# Pairing with a strand and covering a sheet: a minibinder for a bacterial Fe2OG dioxygenase

This site on a bacterial Fe2OG dioxygenase domain-containing protein poses a mixed chemical problem. A strand edge offers backbone hydrogen bonds, the sheet beside it presents a broad hydrophobic face, and the surrounding loops carry polar and acidic groups. A binder has to cover the nonpolar surface without stranding those groups away from water.

Target sequence: MPRQRKNFIHCPESVDHYTCLINRYQTGAGMGLHQDKDEQDLGAPIVSVTLGAPITFLFGGVLRTDKPSRWLLEHGDVVVWGGVSRLYFHGVAPLGKRASHAATGAVRYNLTFRRVVG

Starting minibinder, 69 residues: MLRIYKLRGPDTSDPETQERIQRIVEDAFPGIRVRFEILDGPTLRLTMERRPPDAPEDERRVLTFDIRL

The predicted pose of the binder on its target:
């Protein structure tokens, strides 16, 4: 059973209602299915940038129990979701034992851009 | 709707690749500008800057992060 770990490097600060959350994943680290909704403008999309080691992105639906689709994200890949899918459950599978990249070693960084209410 | 944009350039240190990622973010969020730079170390520098739509002045709000890779 893979462990769910949150690796936060930076707590988000905003510039004019926009934030960037930075997450660091090392071998075995992942994030279970969740929604991004707290204190956020749900009318705006989420933009997620992957840097470093490849990871499997999980994209489900309105219910936590919806079977997620699986997408390989590699260094430099960008994921955008919004509209009817803005509140869909999503996550990442644990970083694989052999996943690496020349720029970061056995580490993936994720940059998540969001609009916040205010 | 879910969209996945795959990297087509050599890496994120390539200026064309950085600009492509920056445009995707800015298209989704027209109120900001973003910039990445790969610095020695190696370090990723992310800059987020407010783009006021009708402000005539030089007032800017800038947020900068350095992520040691």
């Amino acid at each position: 059973m893979p462990r769910q770990r949150k690796n936060f490097i930076h707590c988000p600060e905003s510039v004019d209602h926009y934030t960037c959350l930075i997450n660091r994943y090392q071998t075995g680290a992942g994030m279970g299915l969740h929604q991004d909704k707290d204190e956020q403008d749900l009318g705006a999309p989420i933009v997620s940038v992957t840097l470093g080691a490849p990871i499997t992105f999980l994209f489900g639906g309105v219910l936590r129990t919806d079977k997620p689709s699986r997408w390989l994200l590699e260094h430099g890949d960008v994921v955008v979701w919004g509209g009817v899918s803005r509140l869909y459950f999503h996550g990442v599978a644990p970083l694989g034992k052999r996943a690496s990249h020349a720029a970061t070693g056995a580490v993936r960084y994720n940059l998540t851009f969001r609009r916040v209410v205010g | 709707m879910l969209r996945i944009y795959k990297l087509r350039g050599p890496d994120t240190s390539d200026p064309e690749t950085q600009e492509r990622i920056q445009r995707i973010v800015e298209d989704a969020f027209p109120g900001i500008r973003v910039r990445f730079e790969i610095l020695d170390g190696p370090t990723l520098r992310l800059t987020m800057e407010r783009r006021p739509p009708d402000a005539p002045e030089d007032e800017r709000r800038v947020l900068t992060f350095d992520i040691r890779l």

Every structure and outcome here is a computed prediction, with no laboratory measurement behind it.

At the start, the binder's first strand pairs with target V78, V80 and G82. Its helix and remaining strands cover target V47, V49, L51, L111 and F113 and reach toward the target's N-terminal segment. Each round makes substitutions in the template, meaning the best design so far, and is judged against it.

## The helix and the fourth strand

Round 1 makes V25I in the helix and F65Q in the fourth strand. Binder V25 rests on target F113, and F65 lies against target H10 and I22. With both installed, the design is predicted to be a superior binder, and it becomes the template. I25 only grazes target V47 and F113, while Q65 meets target P12 and E13 and hydrogen-bonds to the E13 backbone. An amide may suit that loop better than a phenyl ring, although the two substitutions cannot be credited separately.

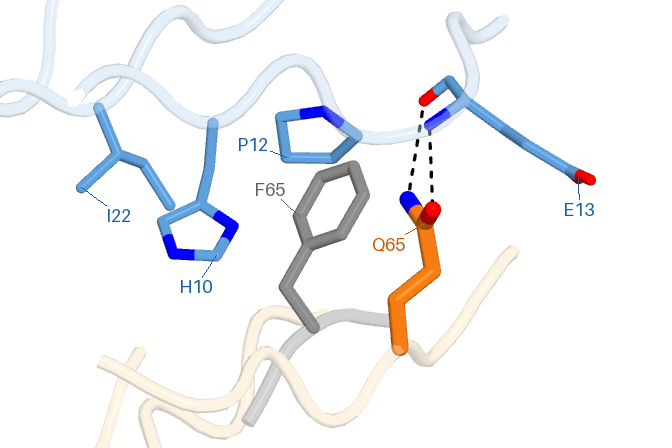
F65Q near target H10, P12, E13 and I22, with the old side chain gray, the new one orange and target residues blue. Here and below, any dashes link polar atoms that lie close in one sampled model; the discussion ignores those that don't recur across predictions.

Round 2 combines L7A, in the loop after the first strand, with Q65M. Binder L7 touches target G76 and bonds through its backbone to D77, while Q65 holds target P12 and E13. Applied to the template, the pair disfavors predicted binding. A7 keeps the leucine's contacts, but M65 merely brushes target C11 and C20. Methionine cannot replace the amide's hydrogen bond, which is a plausible cost.

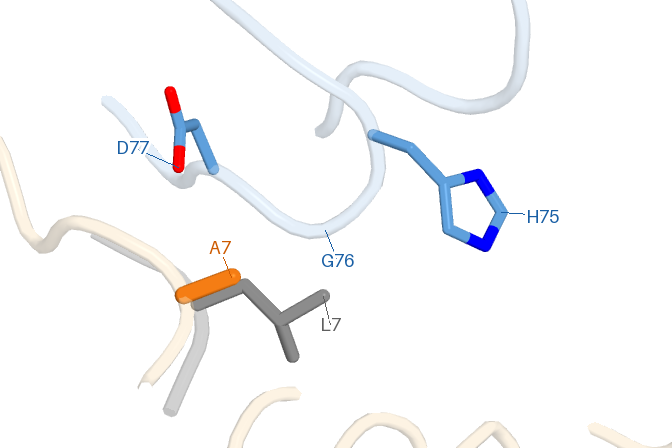
L7A beside target H75, G76 and D77.

Round 3 makes I25L and F29I. Binder I25 lightly touches target V47 and F113, and F29, just beyond the helix, sits among target Y18, P45, V47, F113 and R114. Modelling suggests that the binder loses affinity. L25 fits more closely against its neighbours, but I29 reaches only target Y18 and V47. The smaller, branched side chain probably leaves part of the ring's pocket empty.

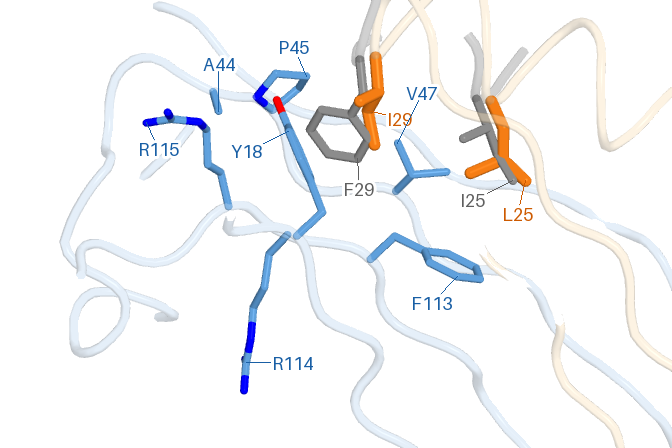
F29I and I25L with target Y18, P45, V47, F113 and R114.

Round 4 pairs R61E with Q65M, both in the fourth strand. Binder R61 forms a salt bridge with target D16, and Q65 bonds to the target's E13 backbone. After these substitutions, the binder is expected to show a large loss in affinity. E61 bonds to the backbone of target H10, and M65 lies against the target's K6 and F8, suggesting a rearranged N-terminal segment. The loss exceeds that of round 2, which also included Q65M, so reversing the charge beside D16 probably contributes.

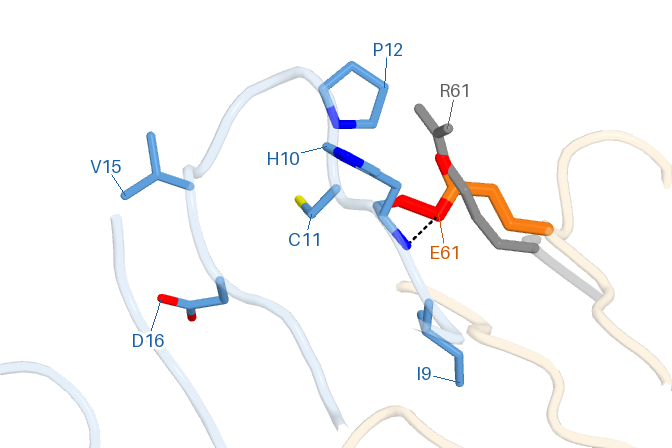
R61E with target H10, P12, V15 and D16.

## The sheet face and its borders

Round 5 makes I21V in the helix and M48F in the third strand. Binder I21 touches target V78, and M48 fits among target V15, Y18 and F113. The result is predicted to be a far inferior binder. V21 keeps V78 and adds target V49. F48 keeps F113 but trades V15 and Y18 for target I9, C11 and C20, while binder T12 loses target H75. A rigid ring may fit poorly where methionine can bend, though I21V could share the blame.

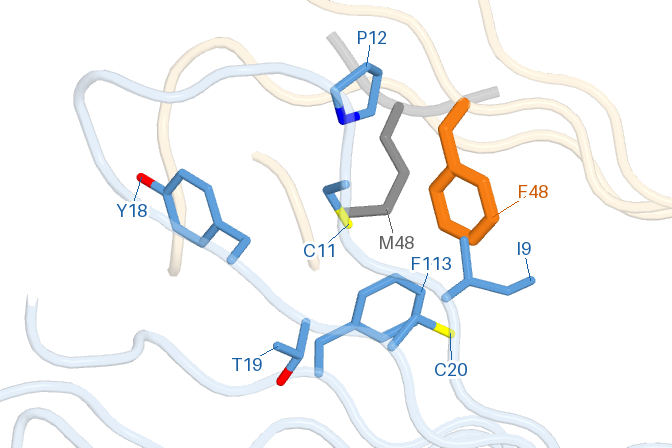
M48F among target I9, C11, Y18, C20 and F113.

Round 6 tries L7Q and R68N. Binder L7 contacts target G76 and D77, while R68, at the end of the fourth strand, has no persistent partner in the template. Together the substitutions disfavor computed binding. Q7 preserves the old contacts, and the N68 backbone bonds to target Y109. These local contacts do not explain the decline, although some packing lapses elsewhere, including binder I38 against target L51.

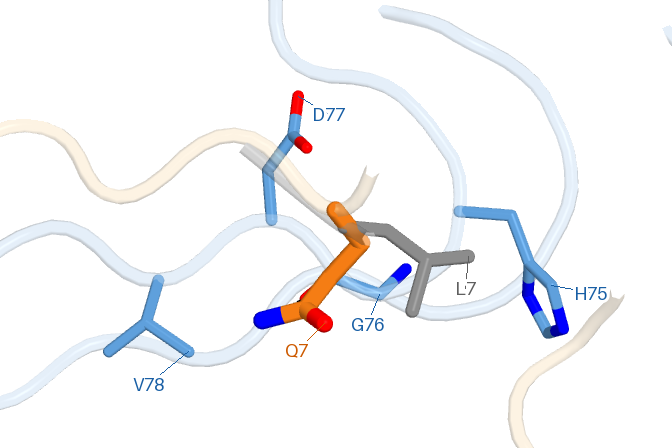
L7Q beside target H75, G76, D77 and V78.

Round 7 makes F29Y and L69F. Binder F29 occupies the pocket around target Y18 and F113, and the terminal L69 leans on target Y109. In the model, the binder loses affinity. Y29 hydrogen-bonds to the backbones of target P45 and F113 but gives up R114, and F69 adds target I22 and R24. The new bonds may not repay the cost of stripping water from a hydroxyl, and binder Q65 also loses its packing against target E13.

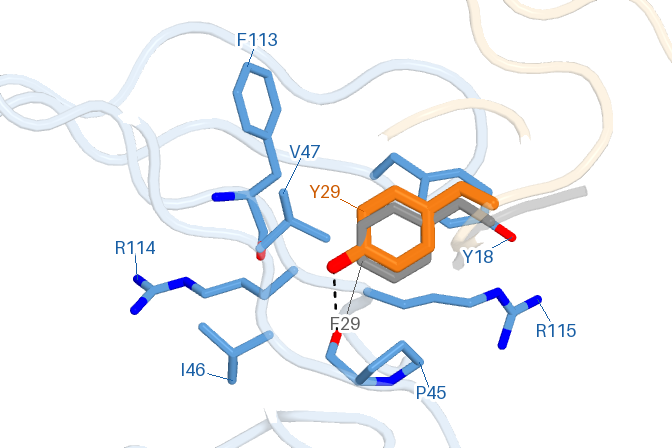
F29Y among target Y18, P45, V47, F113 and R114.

Round 8 combines F29I with R61G, replacing the binder's pocket-filling ring and its salt-bridge partner for target D16. The binder is expected to show a loss in affinity relative to the template. I29 touches target Y18, V47 and F113 but misses P45 and R114, and G61 makes no lasting contact. Both the thinner packing and the missing charge pair could matter.

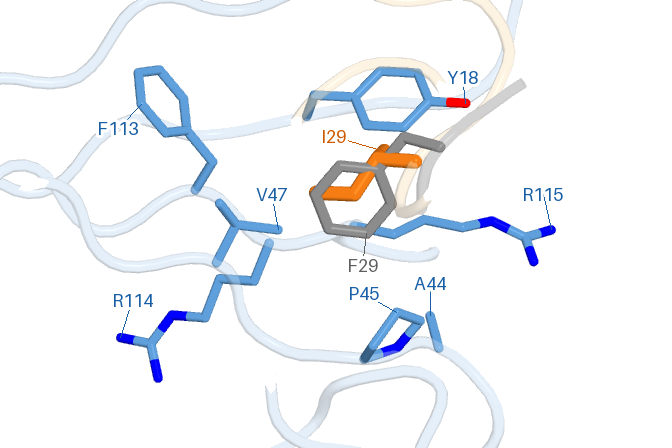
F29I with target Y18, P45, V47, F113 and R114.

## Around target Y18 and H75

Round 9 makes I32L in the second strand and R50Y in the third. Binder I32 touches target Y18, and R50 lies against target D16 and Y18. With these installed, the design is predicted to bind better, and it becomes the template. L32 and Y50 keep the same partners, so the contacts alone offer no explanation. A closer fit around the Y18 ring is possible, from either substitution or both.

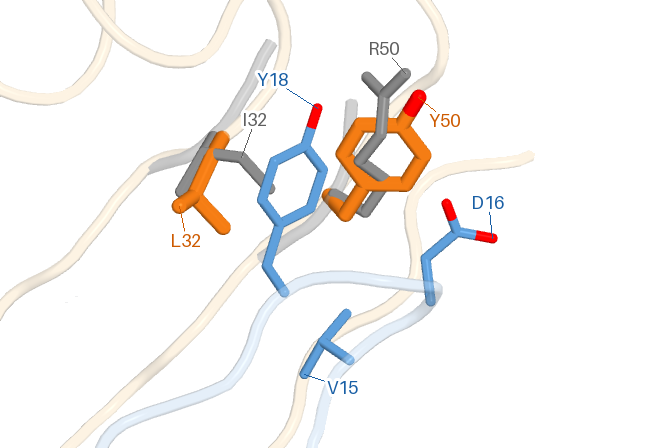
R50Y and I32L beside target V15, D16 and Y18.

Round 10 introduces G31R and D40P at binder loop positions that do not consistently touch the target. Applied to the new template, they disfavor predicted binding. R31 skims target Y18, P40 stays out of contact, and binder Q65 loses its bond to target E13. Removing a glycine and adding a proline both restrict the backbone, so the cost may lie in loop geometry.

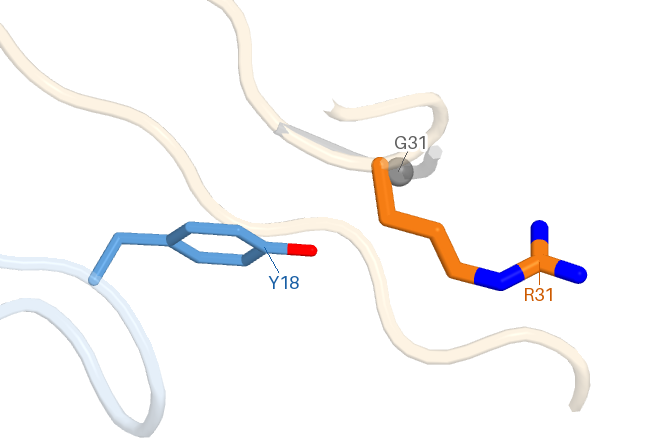
G31R near target Y18.

Round 11 pairs G31R with P10F, in the loop before the helix. Neither original residue has a stable target partner. Modelling suggests that affinity falls. F10 reaches target L51, H75 and G76, and R31 again skims Y18, but binder D11 and T12 lose their hydrogen bonds to target H75. The ring may unsettle its own loop, although G31R, shared with the previous round, is also suspect.

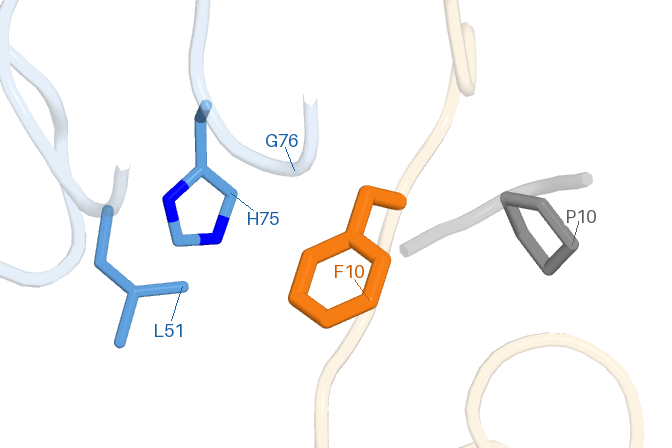
P10F near target L51, H75 and G76, with the old binder laid onto the new pose.

## The paired strand and the acidic loops

Round 12 makes M1Q and M48H. Binder M1 bonds through its backbone to target G82 and S85, and M48 contacts target V15, Y18 and F113. The design is predicted to be an inferior binder. Q1 retains the backbone bonds, whereas H48 abandons the methionine's partners for target I9 and the H10 backbone. As in round 5, a ring at position 48 seems less able to occupy the space beside V15 and Y18.

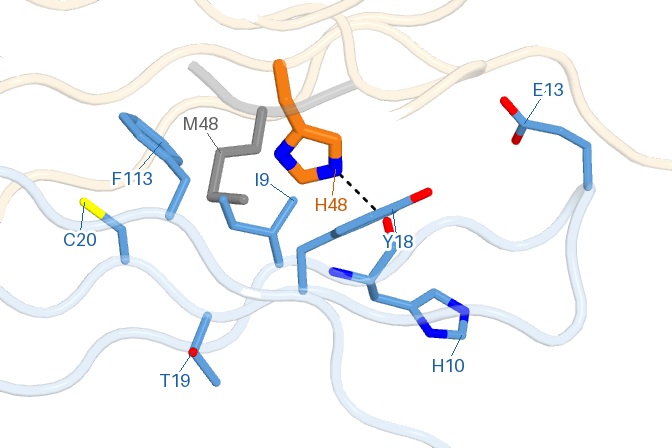
M48H with target I9, H10, Y18 and F113.

Round 13 tries D11E and L63V. Binder D11 hydrogen-bonds to target H75, and L63, in the fourth strand, touches target E13 and V15. The pair is computed to be roughly binding-neutral, and the template stays as it is. E11 has only glancing contact with H75, and V63 keeps E13 alone. Apparently neither lost interaction is essential.

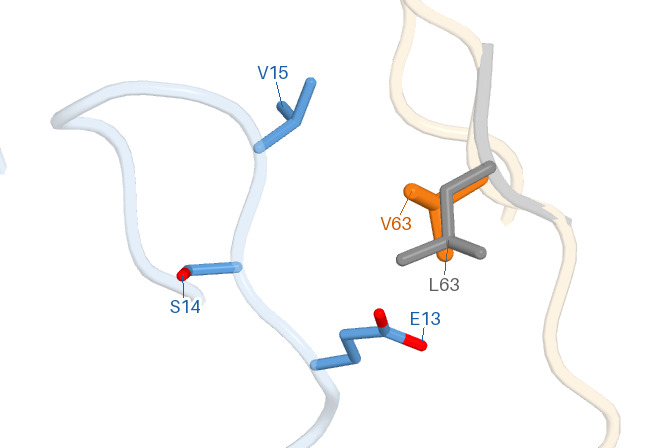
L63V beside target E13, S14 and V15.

Round 14 makes K6E and Q65E. Binder K6, just after the first strand, forms salt bridges with target E74 and D77 and bonds to the L72 backbone. Binder Q65 engages target P12 and E13. Modelling suggests that the binder loses affinity. E6 still touches D77 and E65 still touches P12, but their salt bridges and hydrogen bonds are gone. Each puts a carboxylate near target acids and removes a hydrogen-bond donor, so either could be responsible.

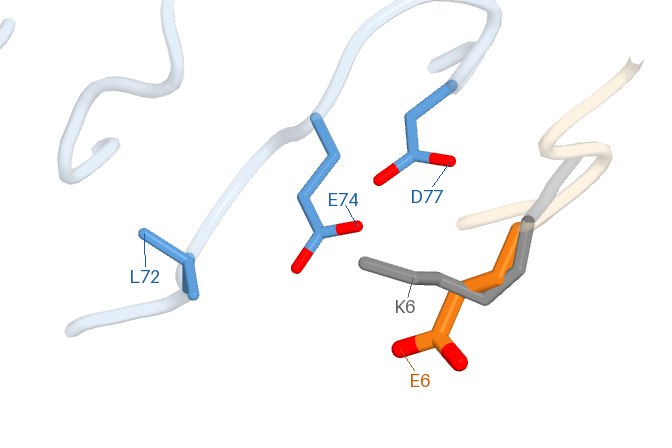
K6E beside target L72, E74 and D77.

## The pocket at target V47 and the binder's ends

Round 15 combines F29I with L69R. Binder F29 spans target Y18, P45, V47, F113 and R114, and L69 rests on target Y109. After these substitutions, the binder is expected to show a large loss in affinity. I29 retains only V47 and F113, and R69 leaves Y109 to brush target R24 and T104. Binder L32 also loses target Y18. Weakening separate hydrophobic anchors together may let the binder shift across the sheet.

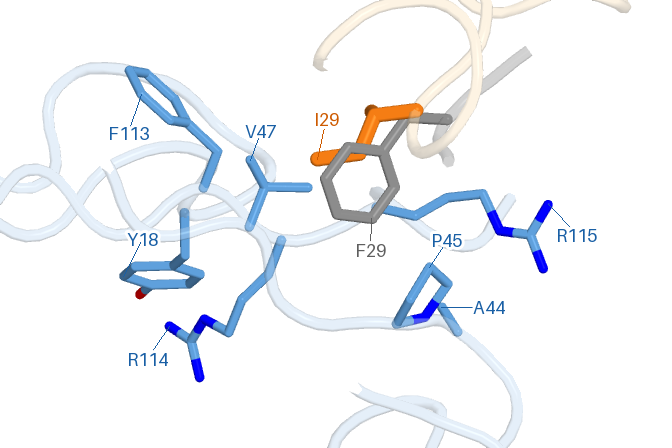
F29I among target Y18, P45, V47, F113 and R114.

Round 16 makes K6Y and F29W. Binder K6 ties together target L72, E74 and D77, while F29 fills its pocket. With both installed, the design is predicted to be a far inferior binder. Y6 only lies against D77, although binder R8 takes over the bonds to L72 and E74. W29 keeps all the phenylalanine's partners. Loss of the lysine is a likely cost, as in round 14, and the larger indole may crowd the pocket in a way the contacts do not reveal.

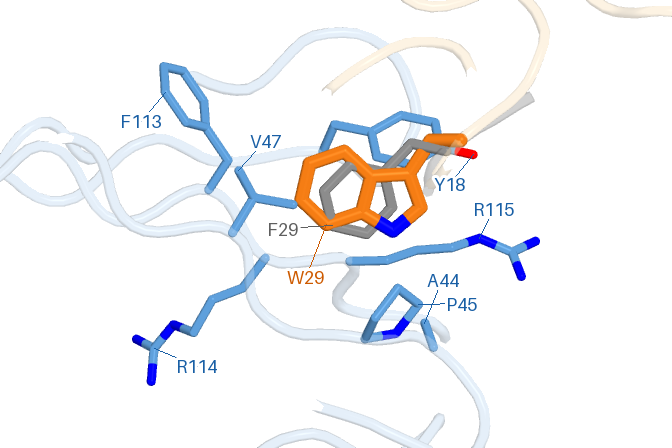
F29W among target Y18, P45, V47, F113 and R114.

## The whole interface

The best design is the template from round 9, carrying V25I, I32L, R50Y and F65Q. It is predicted to bind far better than the starting design, and its interface is modelled with confidence.

Final sequence: MLRIYKLRGPDTSDPETQERIQRIIEDAFPGLRVRFEILDGPTLRLTMEYRPPDAPEDERRVLTQDIRL

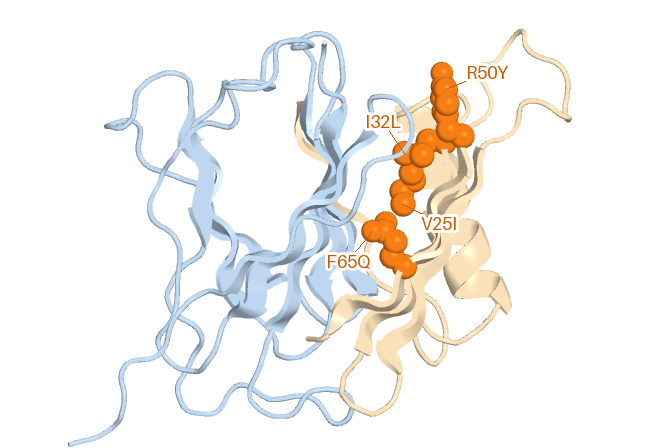
The final complex, with the target pale blue, the binder pale orange and the side chains that differ from the start as orange spheres.

The predictions favor a binder that pairs its first strand with target V78 through G82 and covers the sheet with nonpolar side chains. Binder L2, I4, F36, L44 and L46 supply much of that cover, though none was varied. Because substitutions came in pairs, the preferences at other positions are inferences. Phenylalanine is favored at binder position 29, in the pocket of target Y18, P45, V47 and F113, as are flexible methionine at 48 and leucine at 69. Binder L32 and Y50 are favored together around target Y18, and I25 together with Q65.

At the rim, the predictions favor donors and positive charges facing the target's acidic loops: binder K6 toward target E74 and D77, R61 near target D16, and the neutral amide of Q65 against the target's E13 backbone. They argue against acids at those positions, rings at 48, and smaller, larger or more polar replacements for F29. They also suggest leaving binder G31 and its loop alone, and treating an added contact with caution when it displaces an existing one.